Interviewer: How does a nanobody grip a surface where oily side chains lie right beside charged glutamates? That is the problem at this site on the putative autolysin regulatory protein ArpU.

The target sequence is: MQLLREVDFKQTRCNARDVLKNFRRLERMAGRSLIDIKSPIITDMPKAPKHGNKAEDAIIQMMDIEAERDAILAALMALSLISRQILYYSFCVPDSFSNYRISREVGYSERSIQRMKSEALIEFAEAYKHGRIIAYK

The starting nanobody is: EVQLVESGGGLVQPGGSLRLSCAASGRGFERYAMGWFRQAPGQEREFVALIRAFSGRTDYSDSAKGRFTISRDNAKNTVYLQMNSLKPEDTGVYFCAAQRLFEGRIQYWGQGTQVTVSS

Folding the sequences together gives this model.
């Protein structure tokens, strides 16, 4: 007897990895765009750009980037601490940690880390944007 | 490794209300989708309500929609079913169920709590 619809776990984990791999790029853009945004947004925004919408377009793009970064963070924060740590070290730090390095950081064997990461990816997929990336059989 | 214990059942008149509780023991309650099923005498166990682990989204059977509300409190490891506007056909044993998203079936069941709706 099932409570939940049958999930395609392989495809769902693939989808979750794709989303998480974007986190570093989004964080770099938001951090570097924070410098650029400070320059053009409130105090340094061009008063009359030739094309009229260039500063507005940059603000809208930054809002989209920040929203996607925040959607990933919100999903990670919905997970247990250990699941969040494993995914964070695997995908979100600048030099993604190997399972060995993660095992040293959190105190579980590499085999446990691999199993826990596989499970955490599915949990992330449910938390992210209300389950939008879950693939069903 | 998870044990589920239901409470809050009883005898109630038609139109009345009951609130069922399901206390979970063991680790990782926050990782489980939680649900309620019921079984009337001579019938098969049927789905009533679901609340998901990480999204918090809920789903209800057609007979429960608008009358029942499932909720959860992860700090107390407890799931609730608020049942309003009760009808005699709601009579049965109500079971708490737990399933992780990456499992293909319900992993844990409670022992059940009796709900009887009659005058």
């Amino acid at each position: 007897m099932q409570l939940l619809r049958e999930v395609d776990f392989k495809q769902t984990r693939c989808n979750a990895r794709d989303v998480l791999k974007n986190f570093r790029r989004l964080e770099r853009m938001a951090g570097r765009s924070l410098i650029d945004i400070k320059s053009p947004i409130i105090t340094d925004m061009p008063k009359a750009p030739k094309h009229g919408n260039k500063a507005e377009d940059a603000i809208i793009q930054m809002m989209d980037i920040e929203a996607e970064r925040d959607a990933i963070l919100a999903a990670l924060m919905a997970l247990s601490l250990i699941s969040r740590q494993i995914l964070y070290y695997s995908f979100c730090v600048p030099d993604s940690f190997s399972n060995y390095r993660i095992s040293r950081e959190v105190g579980y064997s590499e085999r446990s880390i691999q199993r826990m990461k596989s499970e955490a990816l599915i949990e992330f997929a449910e938390a992210y944007k209300h389950g939008r990336i879950i693939a069903y059989k | 490794e998870v044990q589920l214990v239901e409470s809050g059942g009883g005898l109630v008149q038609p139109g009345g209300s009951l609130r069922l509780s399901c206390a979970a023991s063991g680790r990782g309650f926050e990782r489980y989708a939680m649900g309620w099923f019921r079984q009337a005498p001579g019938q098969e166990r049927e789905f009533v309500a679901l609340i998901r682990a990480f999204s918090g989204r809920t789903d209800y059977s057609d007979s429960a929609k608008g009358r029942f509300t499932i909720s959860r409190d992860n700090a107390k490891n407890t799931v609730y079913l608020q049942m309003n506007s009760l009808k005699p056909e709601d009579t049965g044993v109500y079971f708490c169920a737990a399933q992780r998203l990456f499992e293909g079936r319900i992993q844990y069941w409670g022992q059940g709590t009796q709900v009887t709706v009659s005058s």

Designer: It has to bury the oily groups without leaving the charges cut off from water or a partner. Every structure and binding effect here comes from a computational model, not from measurement. Residues are numbered sequentially along each chain, without an antibody scheme.

Interviewer: In the binder's CDR1, A33 rests against target L4. Does A33D reduce binding?

Designer: Yes, predicted binding falls, and no reliable arrangement of the complex emerges. Aspartate probably pays to shed water beside a leucine that offers nothing in return.

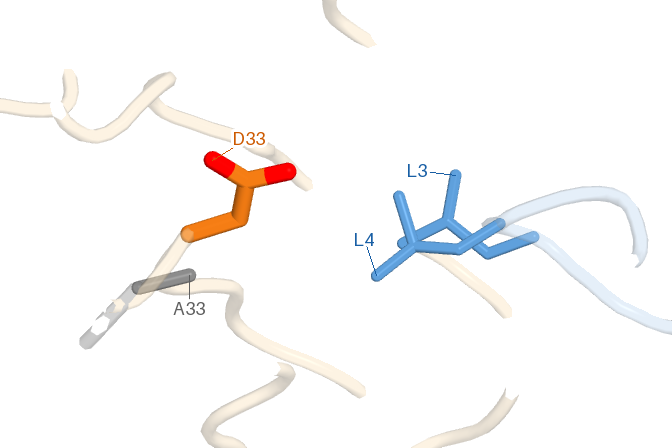
A33D is shown near target L3 and L4, with the old side chain gray, the new one orange and target residues blue. These views use one predicted model apiece and draw its polar contacts as dashes; the text goes by what most predictions agree on, which may be fewer bonds.

Interviewer: F54 in CDR2 contacts target L79, E123, E126 and A127, while L101 in CDR3 meets target L4, I122 and E126. Does F54I/L101G weaken the interaction?

Designer: Yes, the modelled interaction weakens, and the binder's placement becomes uncertain. Both substitutions remove nonpolar surface, a plausible cause, but this trial cannot divide the blame.

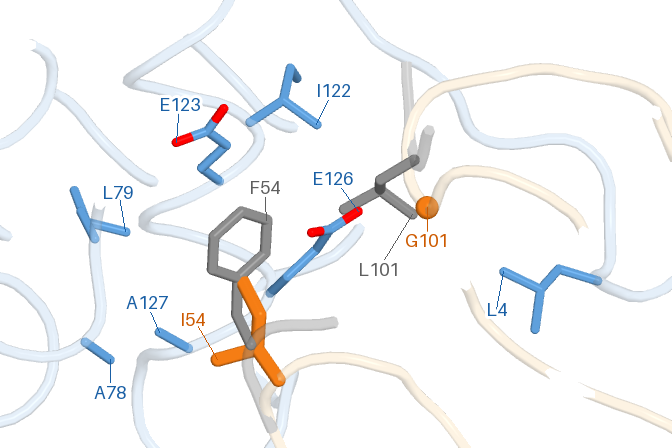
F54I/L101G is shown with target L4, A78, L79, I122, E123, E126 and A127.

Interviewer: Is F54D, replacing that same ring on its own, a gain-of-affinity substitution?

Designer: No, expected affinity drops, with no convincing docking. Aspartate likely gives up the ring's packing while bringing negative charge toward target E123 and E126.

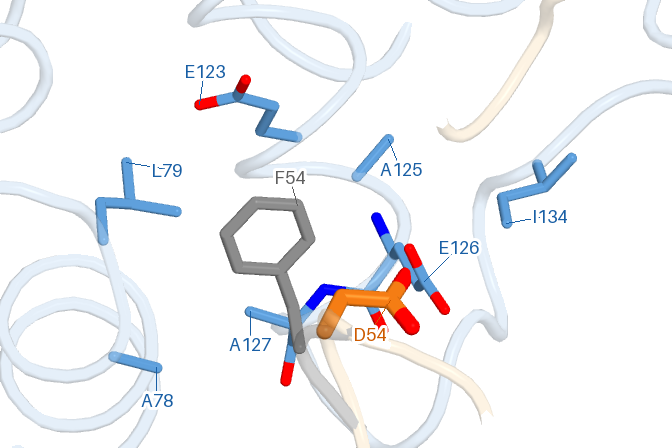
F54D is overlaid on the earlier pose, near target L79, E123, E126 and A127.

Interviewer: R31 in CDR1 forms a hydrogen bond with target S80 and a salt bridge with target E123. True or false: R31Y would cost some binding.

Designer: True, the prediction loses binding and gives no dependable geometry. Tyrosine can donate a hydrogen bond but cannot replace the positive charge, which may be what matters here.

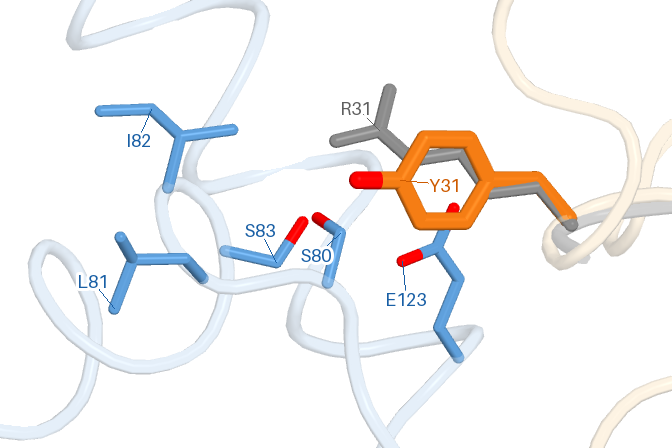
R31Y is overlaid on the earlier pose, near target S80, S83 and E123.

Interviewer: G35 in CDR1 just grazes target L3. Does G35H reduce binding?

Designer: Yes, computed binding declines, and the complex is left ill defined. The leucine may need the room that glycine leaves open.

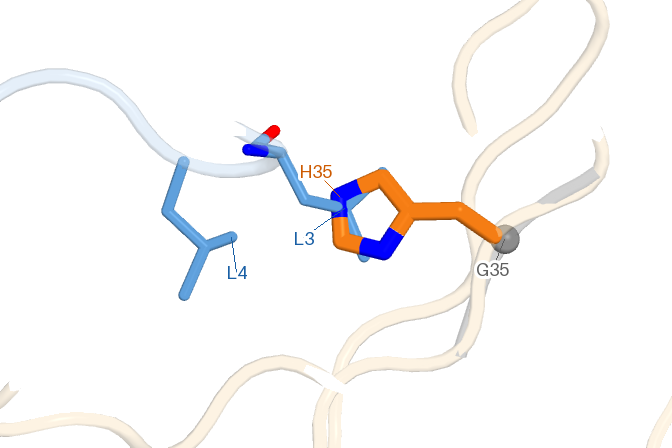
G35H is overlaid on the earlier pose beside target L3 and L4.

Interviewer: A97, at the base of CDR3, also brushes target L3. Does A97Y weaken the interaction?

Designer: Yes, it is predicted to, and there is no trustworthy placement to inspect. Crowding is again plausible, since a light contact need not mean there is space for a ring.

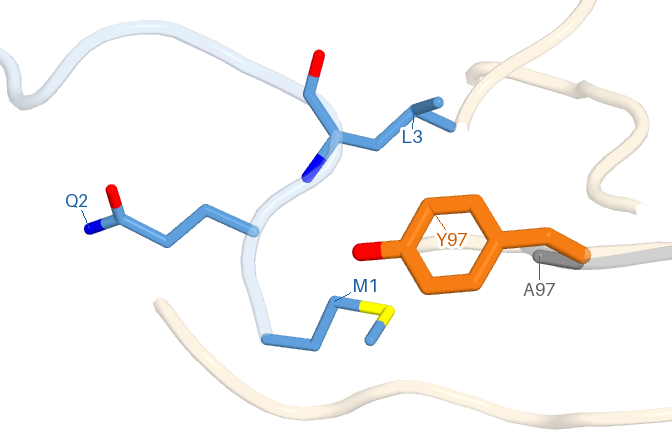
A97Y is overlaid on the earlier pose beside target M1, Q2 and L3.

Interviewer: Q99 in CDR3 lies against target L3 and L4 and hydrogen-bonds to their backbone. Is Q99W a gain-of-affinity substitution?

Designer: No, predicted affinity is about the same. However, the binder docks differently, with W99 against target I60 and M63, so this does not show that tryptophan fits the original site. The starting sequence remains the working design.

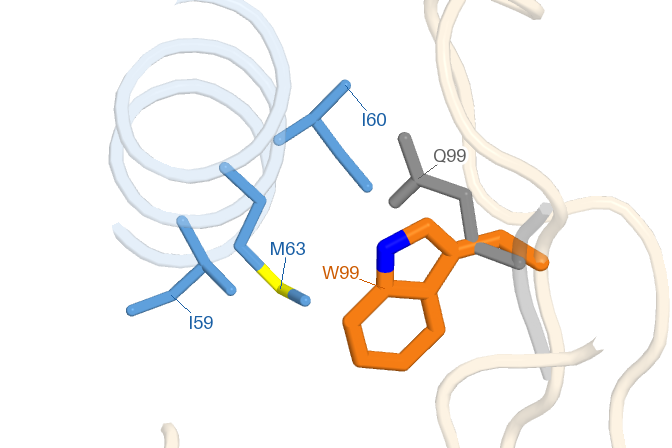
Q99W is shown near target I59, I60 and M63, with the old binder overlaid on the new pose.

Interviewer: Back to binder F54, lying across target L79, E123, E126 and A127. True or false: F54W would cost some binding.

Designer: True, modelled binding suffers, and no clear binding mode appears. Aromatic character alone seems insufficient; the patch may suit phenylalanine's particular size and shape.

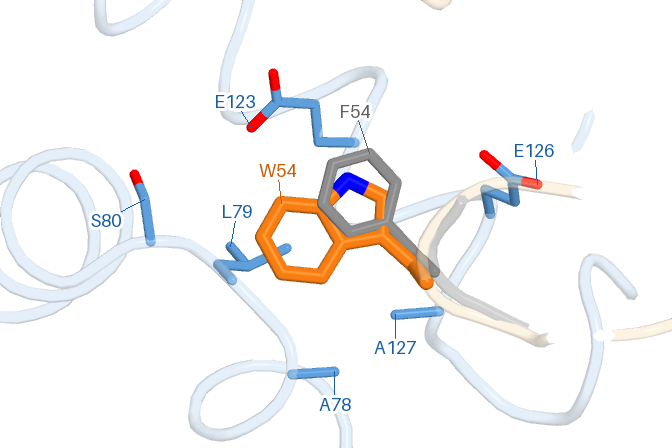
F54W is overlaid on the earlier pose, near target A78, L79, E123, E126 and A127.

Interviewer: E30 in CDR1 makes only glancing contact with target S80. Does E30R reduce binding?

Designer: No, it increases predicted binding and joins the working design. R30 has no stable partner, but the backbones of binder A53 and F54 gain hydrogen bonds to target E126, while binder R100 loses its salt bridge to target E123. Swapping negative charge for positive may help at a distance near this acidic helix.

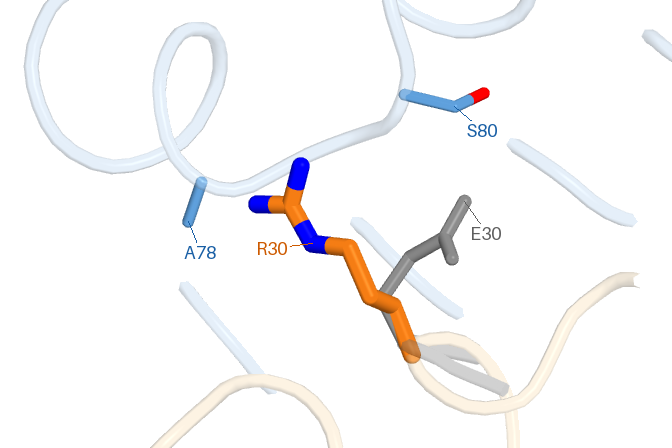
E30R is shown with target A78 and S80.

Interviewer: R52 in CDR2 leans on target E126. Does R52H weaken the interaction?

Designer: Yes, the computed interaction is far weaker, and the docking becomes unreliable. Histidine is shorter and mostly neutral, so it probably lacks both the reach and the charge that suit this glutamate.

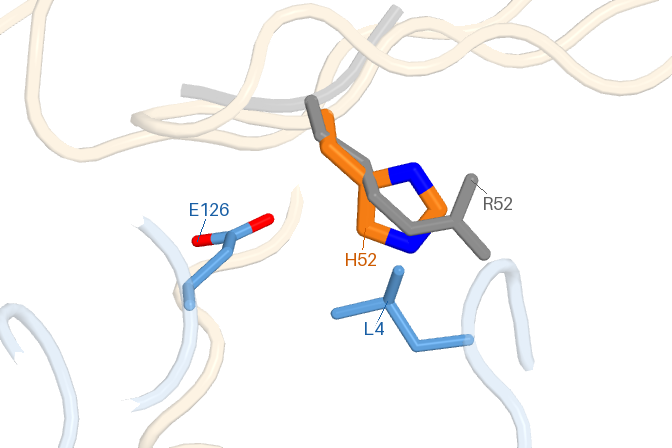
R52H is shown with target L4 and E126.

Interviewer: E103 in CDR3 scarcely reaches target F9. Is E103D a gain-of-affinity substitution?

Designer: Yes, predicted affinity improves, and it is carried forward. D103 makes no consistent target contact, though binder L101 now also meets target V7. The shorter side chain might let the loop settle differently, but its own contacts do not explain the gain.

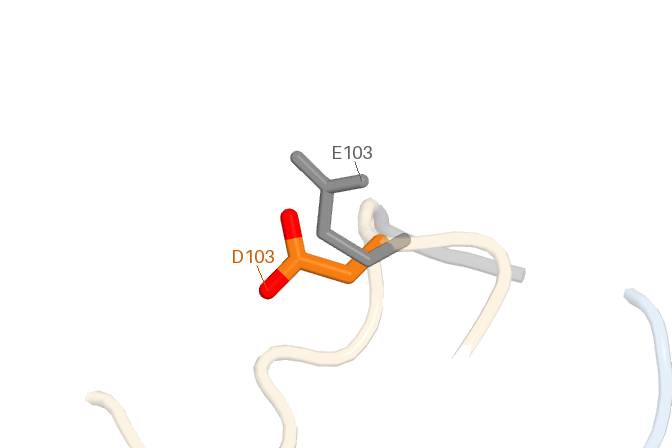
E103D is shown with no target residue close enough to draw.

Interviewer: In the working design's CDR3, F102 sits against target E119 and E123, and G104 makes a backbone hydrogen bond to target Q2. True or false: F102V/G104A would cost some binding.

Designer: False, the model shows a gain, and both are kept. V102 nestles against target E119 and I122, while A104 only skims target Q2 and F9. Binder Q99 gains a hydrogen bond to target Q2, and binder R100 gains salt bridges to target E119 and E123. In exchange, binder R31 loses a bridge to target E119, and the CDR2 backbone bonds to target E126 disappear. CDR3 may seat better overall, but neither substitution can be credited alone.

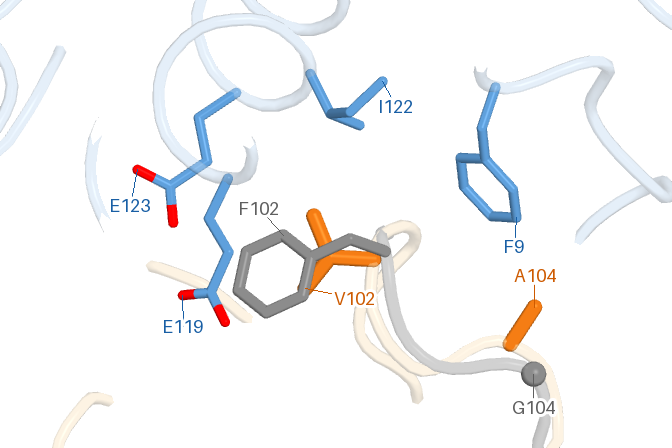
F102V/G104A is shown with target F9, E119, I122 and E123.

Interviewer: S55 in CDR2 lightly touches target E126, A127 and H130. Does S55W reduce binding?

Designer: No, predicted binding holds, though the substitution is not adopted. W55 covers target A127 and H130 and hydrogen-bonds to the backbone of that alanine. These added contacts bring no clear benefit, perhaps because they lie at the rim.

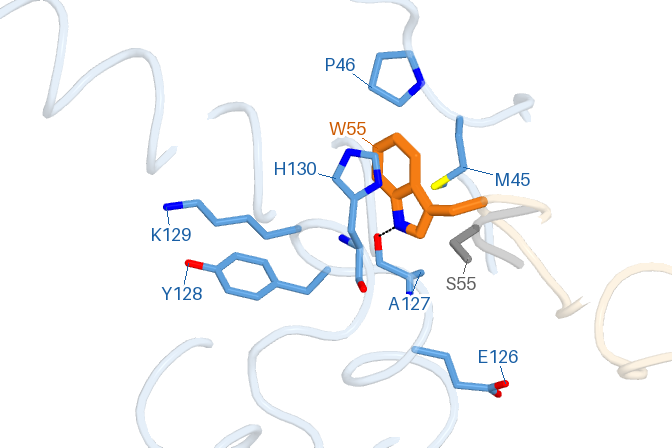
S55W is shown with target residues including M45, P46, E126, A127 and H130.

Interviewer: A53 in CDR2 grazes target E126, and A104 in CDR3 grazes target Q2 and F9. Does A53F/A104V weaken the interaction?

Designer: Yes, the predicted loss is large. F53 still hardly meets target E126, while V104 presses against target F9. Some contacts form elsewhere, including a backbone bond between binder I106 and target M1. But binder Q99 and Q107 lose hydrogen bonds to target Q2 and M1 respectively, and binder R100 loses its bridge to target E123. Added bulk may shift CDR3, although either substitution could be responsible.

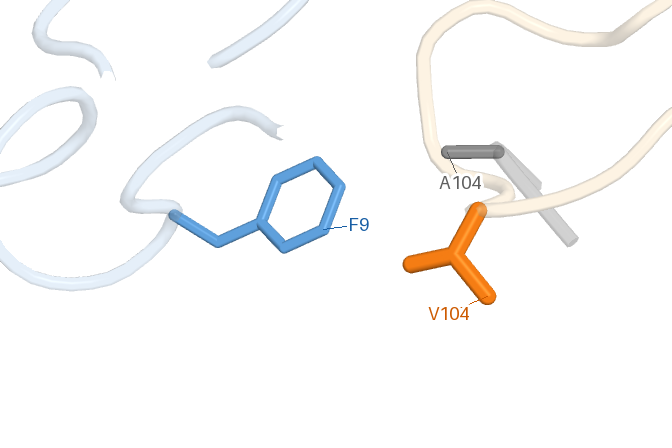
A104V is shown with target F9.

Interviewer: R57 in CDR2 rests on target H130. Is R57N a gain-of-affinity substitution?

Designer: No, expected affinity is essentially unchanged, so the working design keeps arginine. N57 hydrogen-bonds to the backbone of target H130, apparently an even trade for the lost packing.

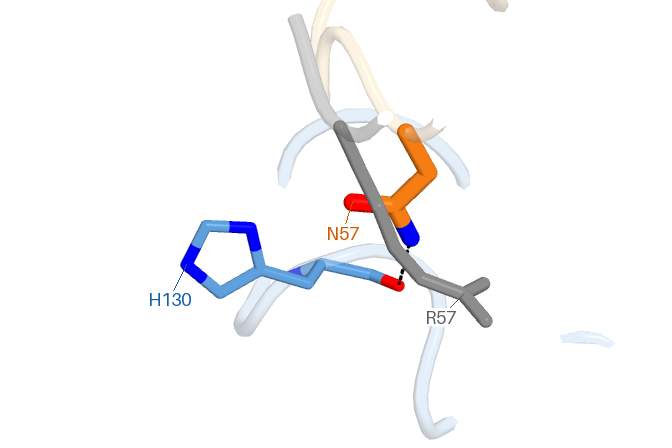
R57N is shown with target H130.

Interviewer: Which design comes out best overall?

Designer: The one carrying E30R/F102V/E103D/G104A. It is predicted to bind far better than the start, with moderate confidence in its interface.

Its sequence is: EVQLVESGGGLVQPGGSLRLSCAASGRGFRRYAMGWFRQAPGQEREFVALIRAFSGRTDYSDSAKGRFTISRDNAKNTVYLQMNSLKPEDTGVYFCAAQRLVDARIQYWGQGTQVTVSS

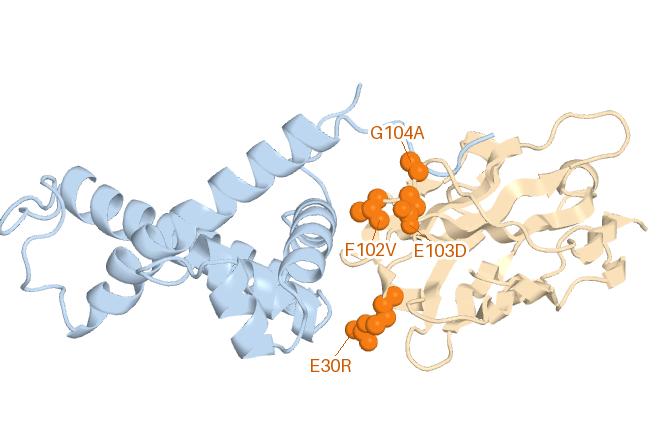
The final complex is shown with the target pale blue, the binder pale orange and side chains that differ from the start as orange spheres.

Interviewer: So what does this target want from a binder?

Designer: The predictions favor a nonpolar cradle for target M1, L3 and L4, built from binder A33, F37, F47 and L50, with Q99 and Q107 hydrogen-bonding to that segment. Against the target's acidic helix, they favor binder F54 and L101 for packing and R31 and R100 for salt bridges, with arginine also preferred over histidine at binder position 52. Nearby, they favor binder R30, D103 and the V102/A104 pair.

They argue against aspartate at binder positions 33 and 54, rings at 35 and 97, tyrosine at 31 and tryptophan at 54, and against shrinking 54 and 101 together or enlarging 53 and 104 together. New contacts around target H130 offer little predicted gain.